The surface covered by this nanobody lay on a bacterial ABM domain-containing protein and had two parts: a helical face rich in charged side chains, and a neighbouring loop running into a strand. The binder's CDR2 met the first and its CDR3 the second. All structures and binding changes described here were predicted by computation, and none was observed experimentally.

Target sequence: MSVHVLIERRFKGSPYPEHLQAIANFRIRAMEQGGYIRGETFVSREDPREVLVLSVWSSAEQWEKWLACEERRKLEEEMAAYLDGDSRIRVLRMAADYVSEAYSAGAGGE

Starting nanobody, numbered sequentially along the chain: EVQLVESGGGVVQPGGSLRLSCVASRISIIGLSMAWYRQTPGNQRDWLATITPLGYTSYADSVKGRFTVSRDNAKNTVYLQMNSLRPEDTALYYCRDMNRNYWGQGTLVTVSS

In silico complex, binder last:
């Protein structure tokens, strides 16, 4: 079951093209992993220091393998010098999938 | 409201071992990726280890082979087993919920002869 992963990063100042390229390098390495489906990078219109990455993975397990991968950790460490604070990661699934599983689990015993 | 509380720190000789605990309250760790960090005065917190909900782990090069992160979801607790401790491991150790960015208050580890 697929998951949607939102990563929020805040830069110390407005990002230069090389900062956005560093995020693109994350995507390039993620695309080489099993289970990566797609991703996009967004810059906030209200505050351009805020950058959001949305990625879609075929399963939580494949996302977790990437999260725990040493290559990803090293890329995150390199990016930390440009960031104001820690990245925030939210792992989400589609509401329809949640409802289907929750109803089936409960209804199975009713 | 949400609290992460580290414990198990103390004074130990070089080559010794300690097990740190991080107990969560008001939040279940079951779906969370949890991490350990350490900090020395005047420096940024250094990442040490991560453990995912499914149990995948990663380690900083400086602690790989000496430190082991684990979780006990029934006790809502994450552990850091620290072996072969060195004076440079002296620091304040923190656990972190990577999904919501909650941090503990830290537990002090001192490695000295």
């Amino acid at each position: 079951m697929s998951v949607h992963v939102l990563i929020e990063r805040r830069f110390k100042g407005s990002p230069y093209p090389e900062h956005l390229q560093a995020i693109a390098n994350f995507r390039i390495r993620a695309m080489e992993q099993g289970g990566y489906i797609r991703g996009e990078t967004f810059v906030s219109r209200e505050d351009p220091r805020e950058v959001l990455v949305l990625s879609v993975w075929s399963s939580a397990e494949q996302w977790e393998k990437w999260l725990a991968c040493e290559e990803r950790r090293k890329l995150e460490e390199e990016m930390a010098a440009y960031l104001d604070g820690d990245s925030r990661i939210r792992v989400l699934r589609m509401a329809a999938d949640y409802v289907s599983e929750a109803y089936s689990a409960g209804a199975g015993g009713e | 409201e949400v609290q992460l509380v580290e414990s198990g720190g103390g004074v130990v000789q070089p080559g010794g071992s300690l097990r740190l605990s991080c107990v969560a309250s008001r939040i279940s760790i079951i779906g969370l990726s949890m991490a350990w960090y350490r900090q020395t005065p005047g420096n940024q917190r250094d990442w040490l280890a991560t453990i995912t909900p499914l149990g995948y782990t990663s380690y900083a090069d400086s602690v790989k082979g000496r430190f082991t992160v684990s979780r006990d979801n029934a006790k809502n607790t994450v552990y850091l087993q620290m072996n072969s401790l060195r004076p440079e491991d002296t620091a304040l150790y923190y656990c972190r919920d990577m999904n919501r960015n909650y941090w503990g208050q830290g537990t002090l580890v001192t490695v000295s002869s």

At the outset, binder T52, P53, L54 and Y56 gathered around target E61, E64 and K65, while binder R96, N99 and N101 hydrogen-bonded to the target backbone at S87 and I89. Each candidate was made from the baseline, the best design up to that point, and compared with it. Replacements always refer to the binder.

The prediction for Y56I+T57I+R100Y was better binding. I56 gave up the tyrosine's hydrogen bond to target E61 and packed against E64 and K65, while I57 made no steady contact. Y100 rested on target R90, where the arginine had found no partner. Removing a positive charge beside R90 may have helped, although no replacement was tested alone. This candidate became the baseline.

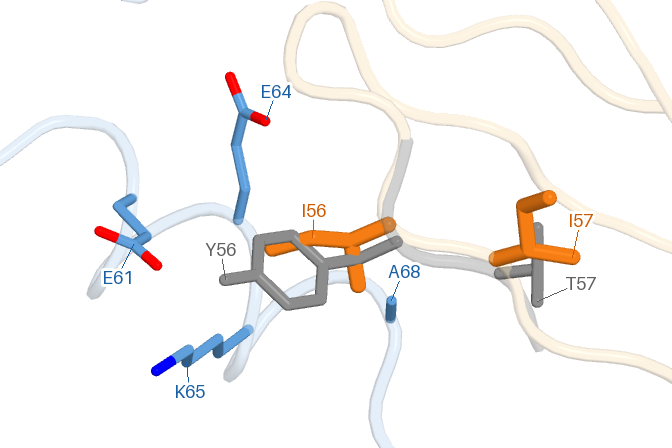
Y56I+T57I near target E61, E64, K65 and A68, with old side chains in gray, new ones in orange and target residues in blue. In every panel, a dashed line is a polar contact in that particular model; the text follows the consensus of the predictions, so the two can differ.

When I56F+S58T+R96K+Y100S was introduced, predicted binding declined sharply. No reliable complex emerged, so the new contacts were unknown. The replacements touched both halves of the interface, including binder S58 and R96, which had bonded to the target backbone at A68 and S87.

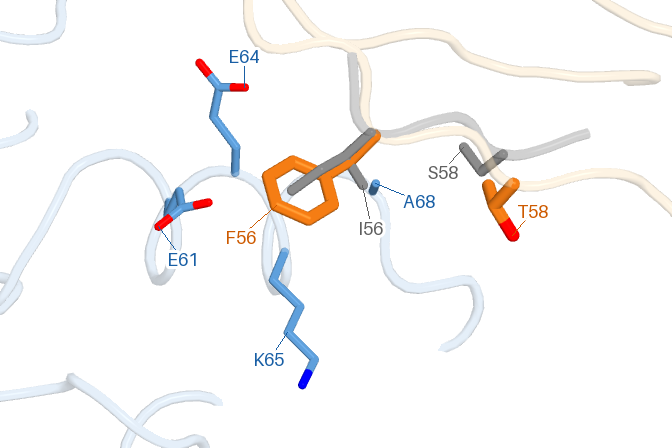
I56F+S58T beside target E64, K65 and A68.

With P53R+I56H+R96K, binding was likely to be much poorer, and the binder could not be placed with confidence. Binder P53 and I56 had both packed on target E64. An arginine might seem suited to that acidic neighbour, but it also removed proline's restraint on the loop.

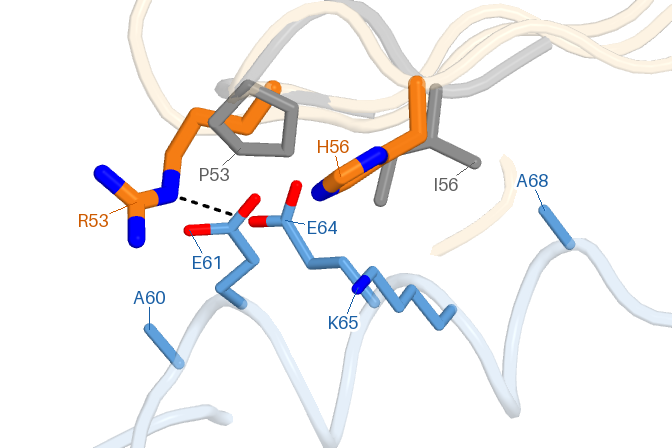
P53R+I56H near target E61, E64 and K65.

L54M+Y100F+N101Y brought a steep deterioration in modelled binding. M54 no longer reached target A60, and binder R96 lost its packing on D86. Yet F100 still lay on target R90, and Y101 added hydrogen bonds to the backbone of S87 and R88. The contacts did not readily explain so large a loss.

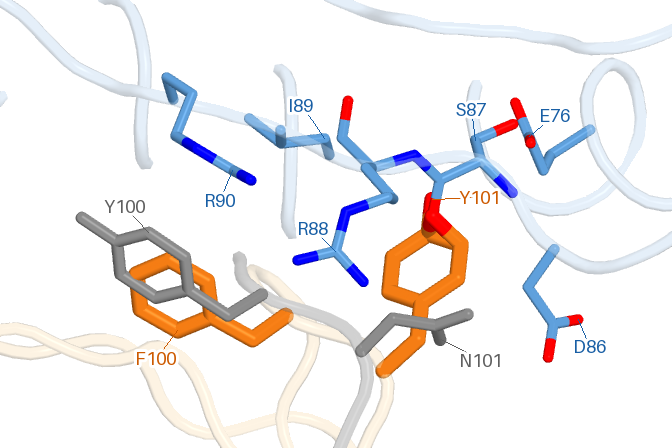
Y100F+N101Y along target D86, S87, R88 and R90.

The computed effect of T52A+P53S+M98R was greatly reduced target engagement, with no dependable pose. Alanine could not supply the hydrogen bond that binder T52 had made to target E64, and arginine put a charge where M98 had packed on nonpolar target L67. Either could have contributed.

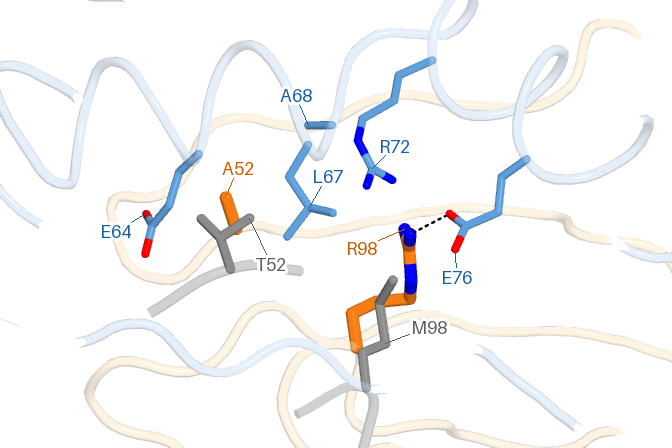
T52A+M98R near target E64 and L67.

Edited by G31D+G55L+I56Y, the binder was expected to bind more strongly. The restored Y56 hydrogen-bonded to target E61 and packed on E61, E64 and K65. L55 only grazed E64, and D31 had no steady partner. Binder framework residue K64 regained a salt bridge to target E70, and a bond between backbones at target I89 passed from binder N99 to M98. Replacing two glycines may also have stiffened the loops. All three replacements entered the baseline.

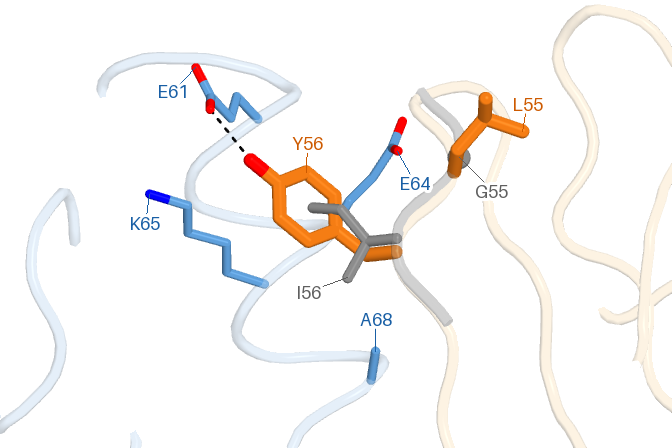
G55L+I56Y beside target E61, E64 and K65.

For T52I+L55N+I57P, the forecast was far worse binding, and the pose was uncertain. Isoleucine lacked the hydroxyl with which binder T52 had bonded to target E64. Positions 55 and 57 had scarcely touched the target, although a proline could have distorted the backbone.

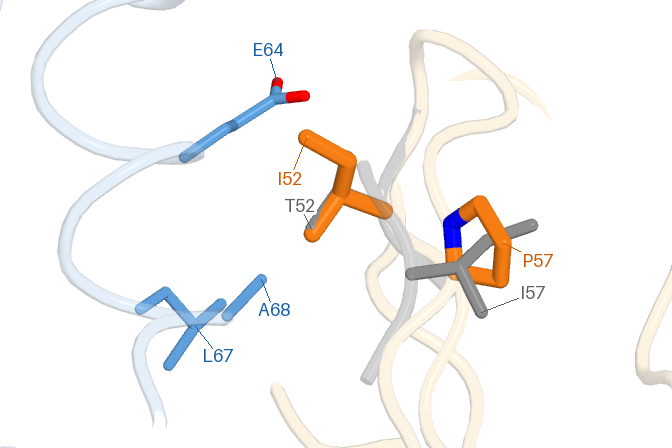
T52I+I57P laid onto the earlier design's pose, near target E64, L67 and A68.

Once L54Y+I57V+N101Q was introduced, modelled binding fell heavily. Y54 extended its packing to target A60, V57 remained marginal, and binder R96 gained a salt bridge to D86. However, the longer Q101 kept only the S87 backbone bond, losing that to D86, and binder M98 lost its bond to I89. Poorer backbone pairing may have outweighed the gains.

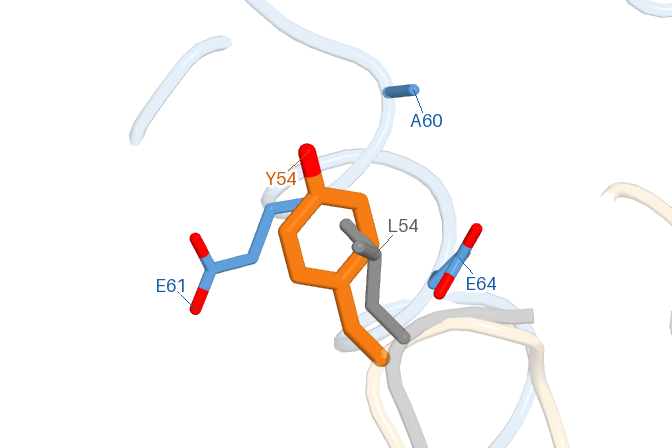
L54Y beside target A60, E61 and E64.

If T52W+Y56K+M98V was made, binding was likely to be far poorer. No trustworthy pose was found. Tryptophan put a bulky ring in place of the small hydroxyl-bearing group at target E64, while K56 brought positive charge to a position that had packed on target K65.

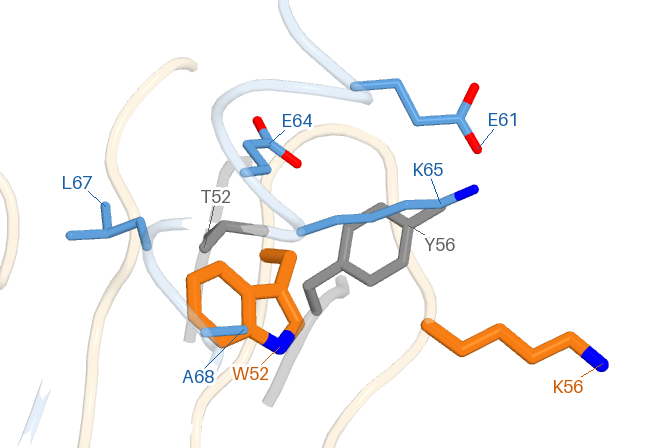
T52W+Y56K near target E61, E64 and K65.

Predicted binding also deteriorated greatly with P53L+M98F+N101R, leaving the binder's placement unresolved. Binder N101 had bonded to the backbone of target D86 and S87 and packed on R88. A long, positive arginine may have fitted poorly there, though the accompanying replacements also altered contact residues.

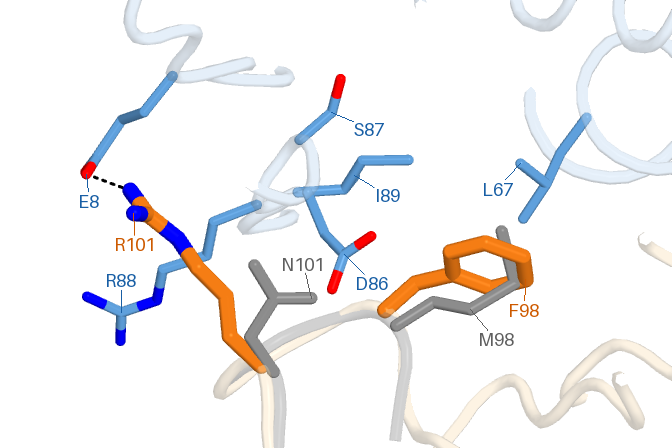
M98F+N101R near target L67, D86, S87, R88 and I89.

The modelled effect of T52S+Y56L+S58K was a large drop in engagement, without a credible complex. Serine retained a hydroxyl, but leucine could not reproduce the bond from binder Y56 to target E61. Lysine required much more room than binder S58 had occupied against target A68.

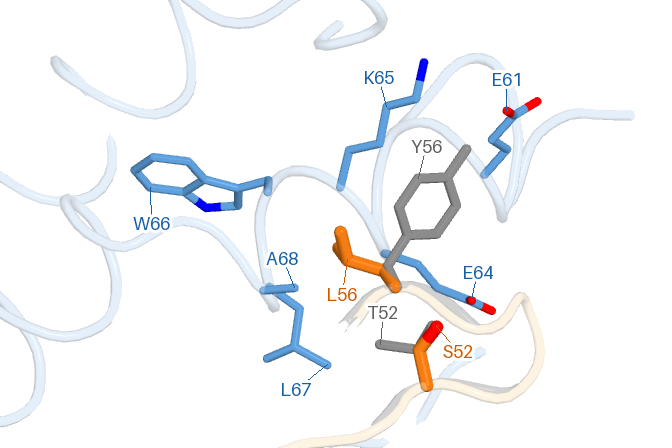
T52S+Y56L laid onto the earlier design's pose, near target E61, E64 and K65.

Carrying P53M+L55F+I57V, the binder was expected to bind much less strongly, and its pose was again undetermined. Of the original residues, only P53 had packed substantially on the target, at E64. That made loss of the proline a plausible cause, though an unproven one.

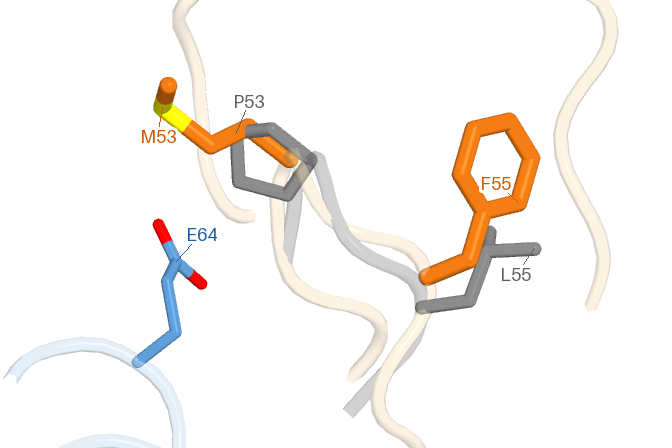
P53M+L55F beside target E64.

The prediction for T52R+N99D+N101R was much worse binding, with no settled pose. All three positions had made hydrogen bonds, to target E64 and to the backbone of I89, D86 and S87. Aspartate resembles asparagine in shape, but its side chain cannot ordinarily donate a hydrogen bond to a backbone carbonyl.

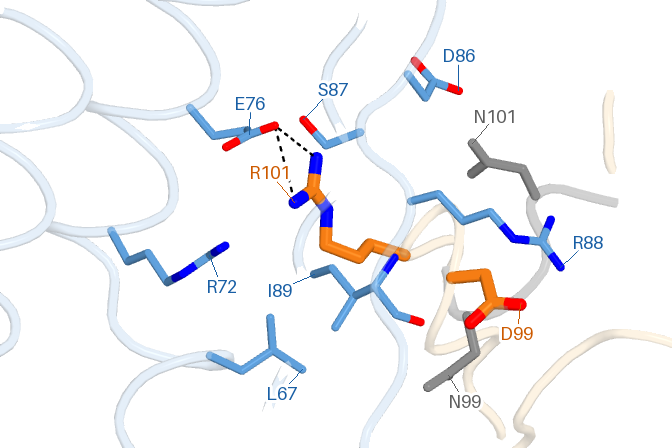
N99D+N101R near target D86, S87, R88 and I89.

When P53N+N99Y+Y100Q was introduced, computed binding declined steeply. Y99 made extensive contacts, bonding to target W63 and packing on L67, I89 and V91. But N53 hardly met E64, and Q100 exchanged packing on R90 for a bond to R88. Binder R96 lost its hold on D86 and S87, and binder K64 its salt bridge. The new packing apparently did not compensate.

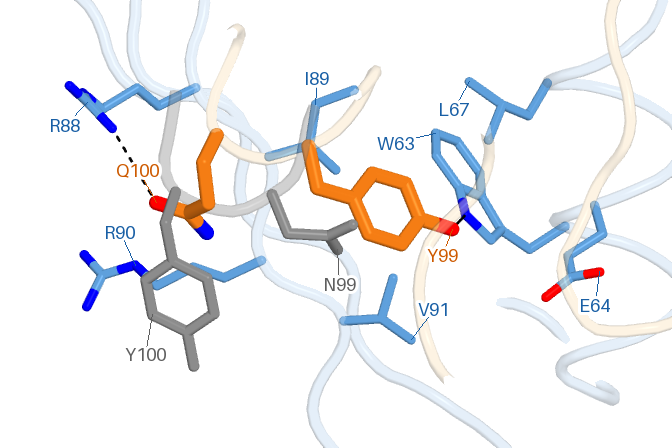
N99Y+Y100Q among target W63, L67, R88, I89, R90 and V91.

With S58F+Y100K+N101S, binding was likely to be much weaker. F58 packed on target K65 and A68, K100 made a backbone bond with R88, and S101 kept the bond to S87 but not that to D86. The pose shifted, parting binder Y56 from E64 and binder K64 from E70. The bulkier residue at 58 may have forced this movement.

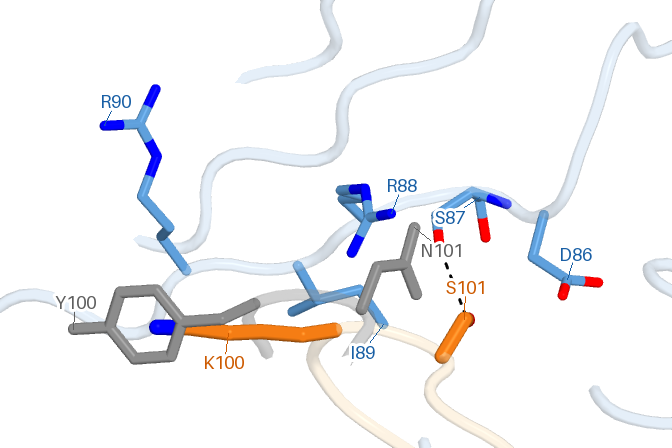
Y100K+N101S along target D86, S87, R88 and R90.

T52V+P53L+I57W caused a large deterioration in predicted binding and gave no convincing pose. Valine matches threonine in shape but lacks the hydroxyl that had bonded to target E64. Because the proline was replaced too, and a large ring added at 57, the hydroxyl's contribution could not be separated.

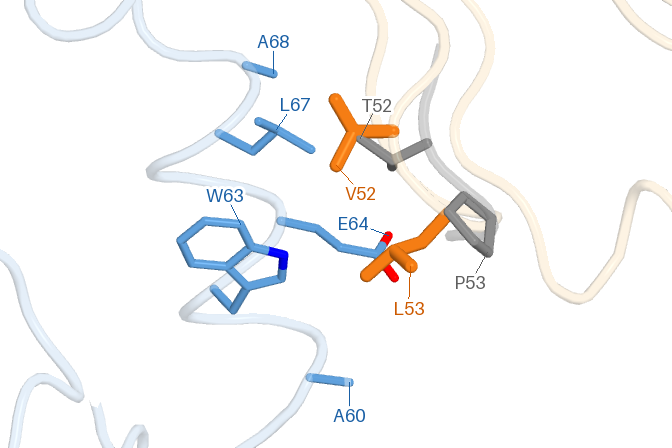
T52V+P53L laid onto the earlier design's pose, near target E64, L67 and A68.

The computed effect of S28T+I30R+Y56I+M98L was improved engagement. Neither CDR1 position touched the target steadily, before or after. I56 dropped the bond to target E61 but still packed on E64 and K65, while L98 merely brushed I89, losing the backbone bond of M98. Elsewhere, binder T50 packed on A68 in place of S58, L54 reached A60, and R96 formed a salt bridge with D86 as the one from binder K64 disappeared. Since exchanges in both directions at 56 had accompanied gains, the other replacements may have mattered more. This candidate became the baseline.

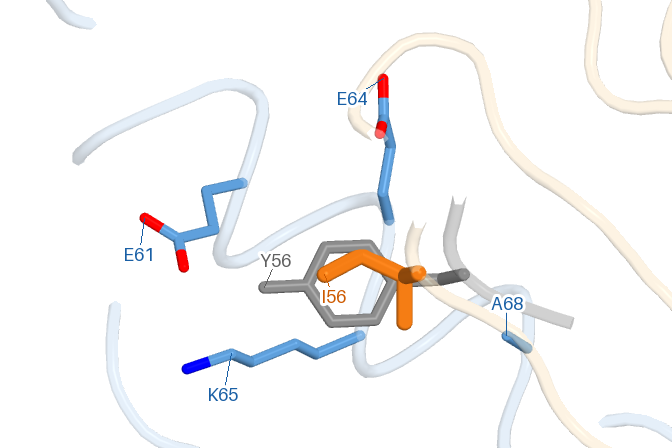
Y56I beside target E61, E64 and K65.

Edited by T52S+L54K+Y100H, the binder was expected to bind far less strongly. S52 preserved the bond to target E64, so that bond alone was evidently insufficient. K54 lost contact with A60 and formed no salt bridge with the nearby glutamates. H100 made a backbone bond with R88, where tyrosine had only skimmed R88 and R90, but binder N99 lost its bond to the I89 backbone.

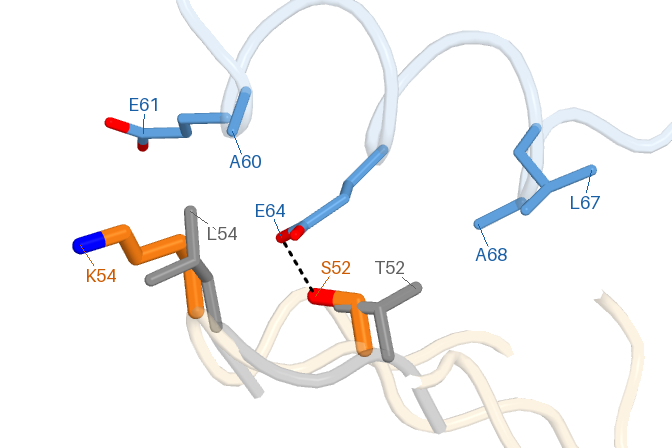
T52S+L54K near target A60, E61 and E64.

The best design overall was therefore the candidate made by S28T+I30R+Y56I+M98L, which also retained G31D, G55L, T57I and R100Y. It had a confidently modelled interface and was predicted to bind far better than the starting nanobody.

Final sequence: EVQLVESGGGVVQPGGSLRLSCVASRITIRDLSMAWYRQTPGNQRDWLATITPLLIISYADSVKGRFTVSRDNAKNTVYLQMNSLRPEDTALYYCRDLNYNYWGQGTLVTVSS

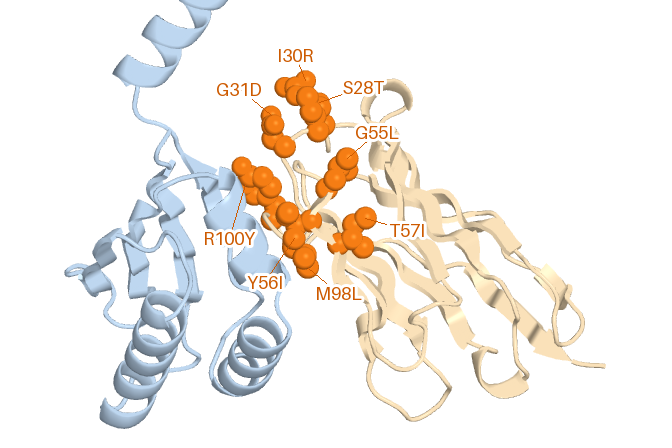
The whole final complex, with the target in pale blue, the binder in pale orange and side chains that differ from the start as orange spheres.

On the helical face, the predictions favored a compact cluster around target E64: binder T52 as a small hydrogen-bonding residue, P53 as a rigid packing residue, and L54 as an aliphatic contact with A60, E61 and E64. Position 56 accommodated isoleucine or tyrosine against E64 and K65. Small S58 suited target A68, and framework W47 packed on R73.

Along the loop and strand, they favored the positive charge of binder R96 near target D86 and the short amides of N99 and N101, bonded to the backbone of I89 and S87. The preferred designs had methionine or leucine at 98 and tyrosine at 100, near target R90.

The predictions argued against disturbing T52, P53, L54, S58, R96, N99 or N101, since every candidate that did so fared far worse, although always with several replacements together. Neither positive charges at 52 to 54, facing the glutamates, nor extra contacts from larger aromatic rings at 54, 58, 99 or 101 accompanied any gain in predicted binding.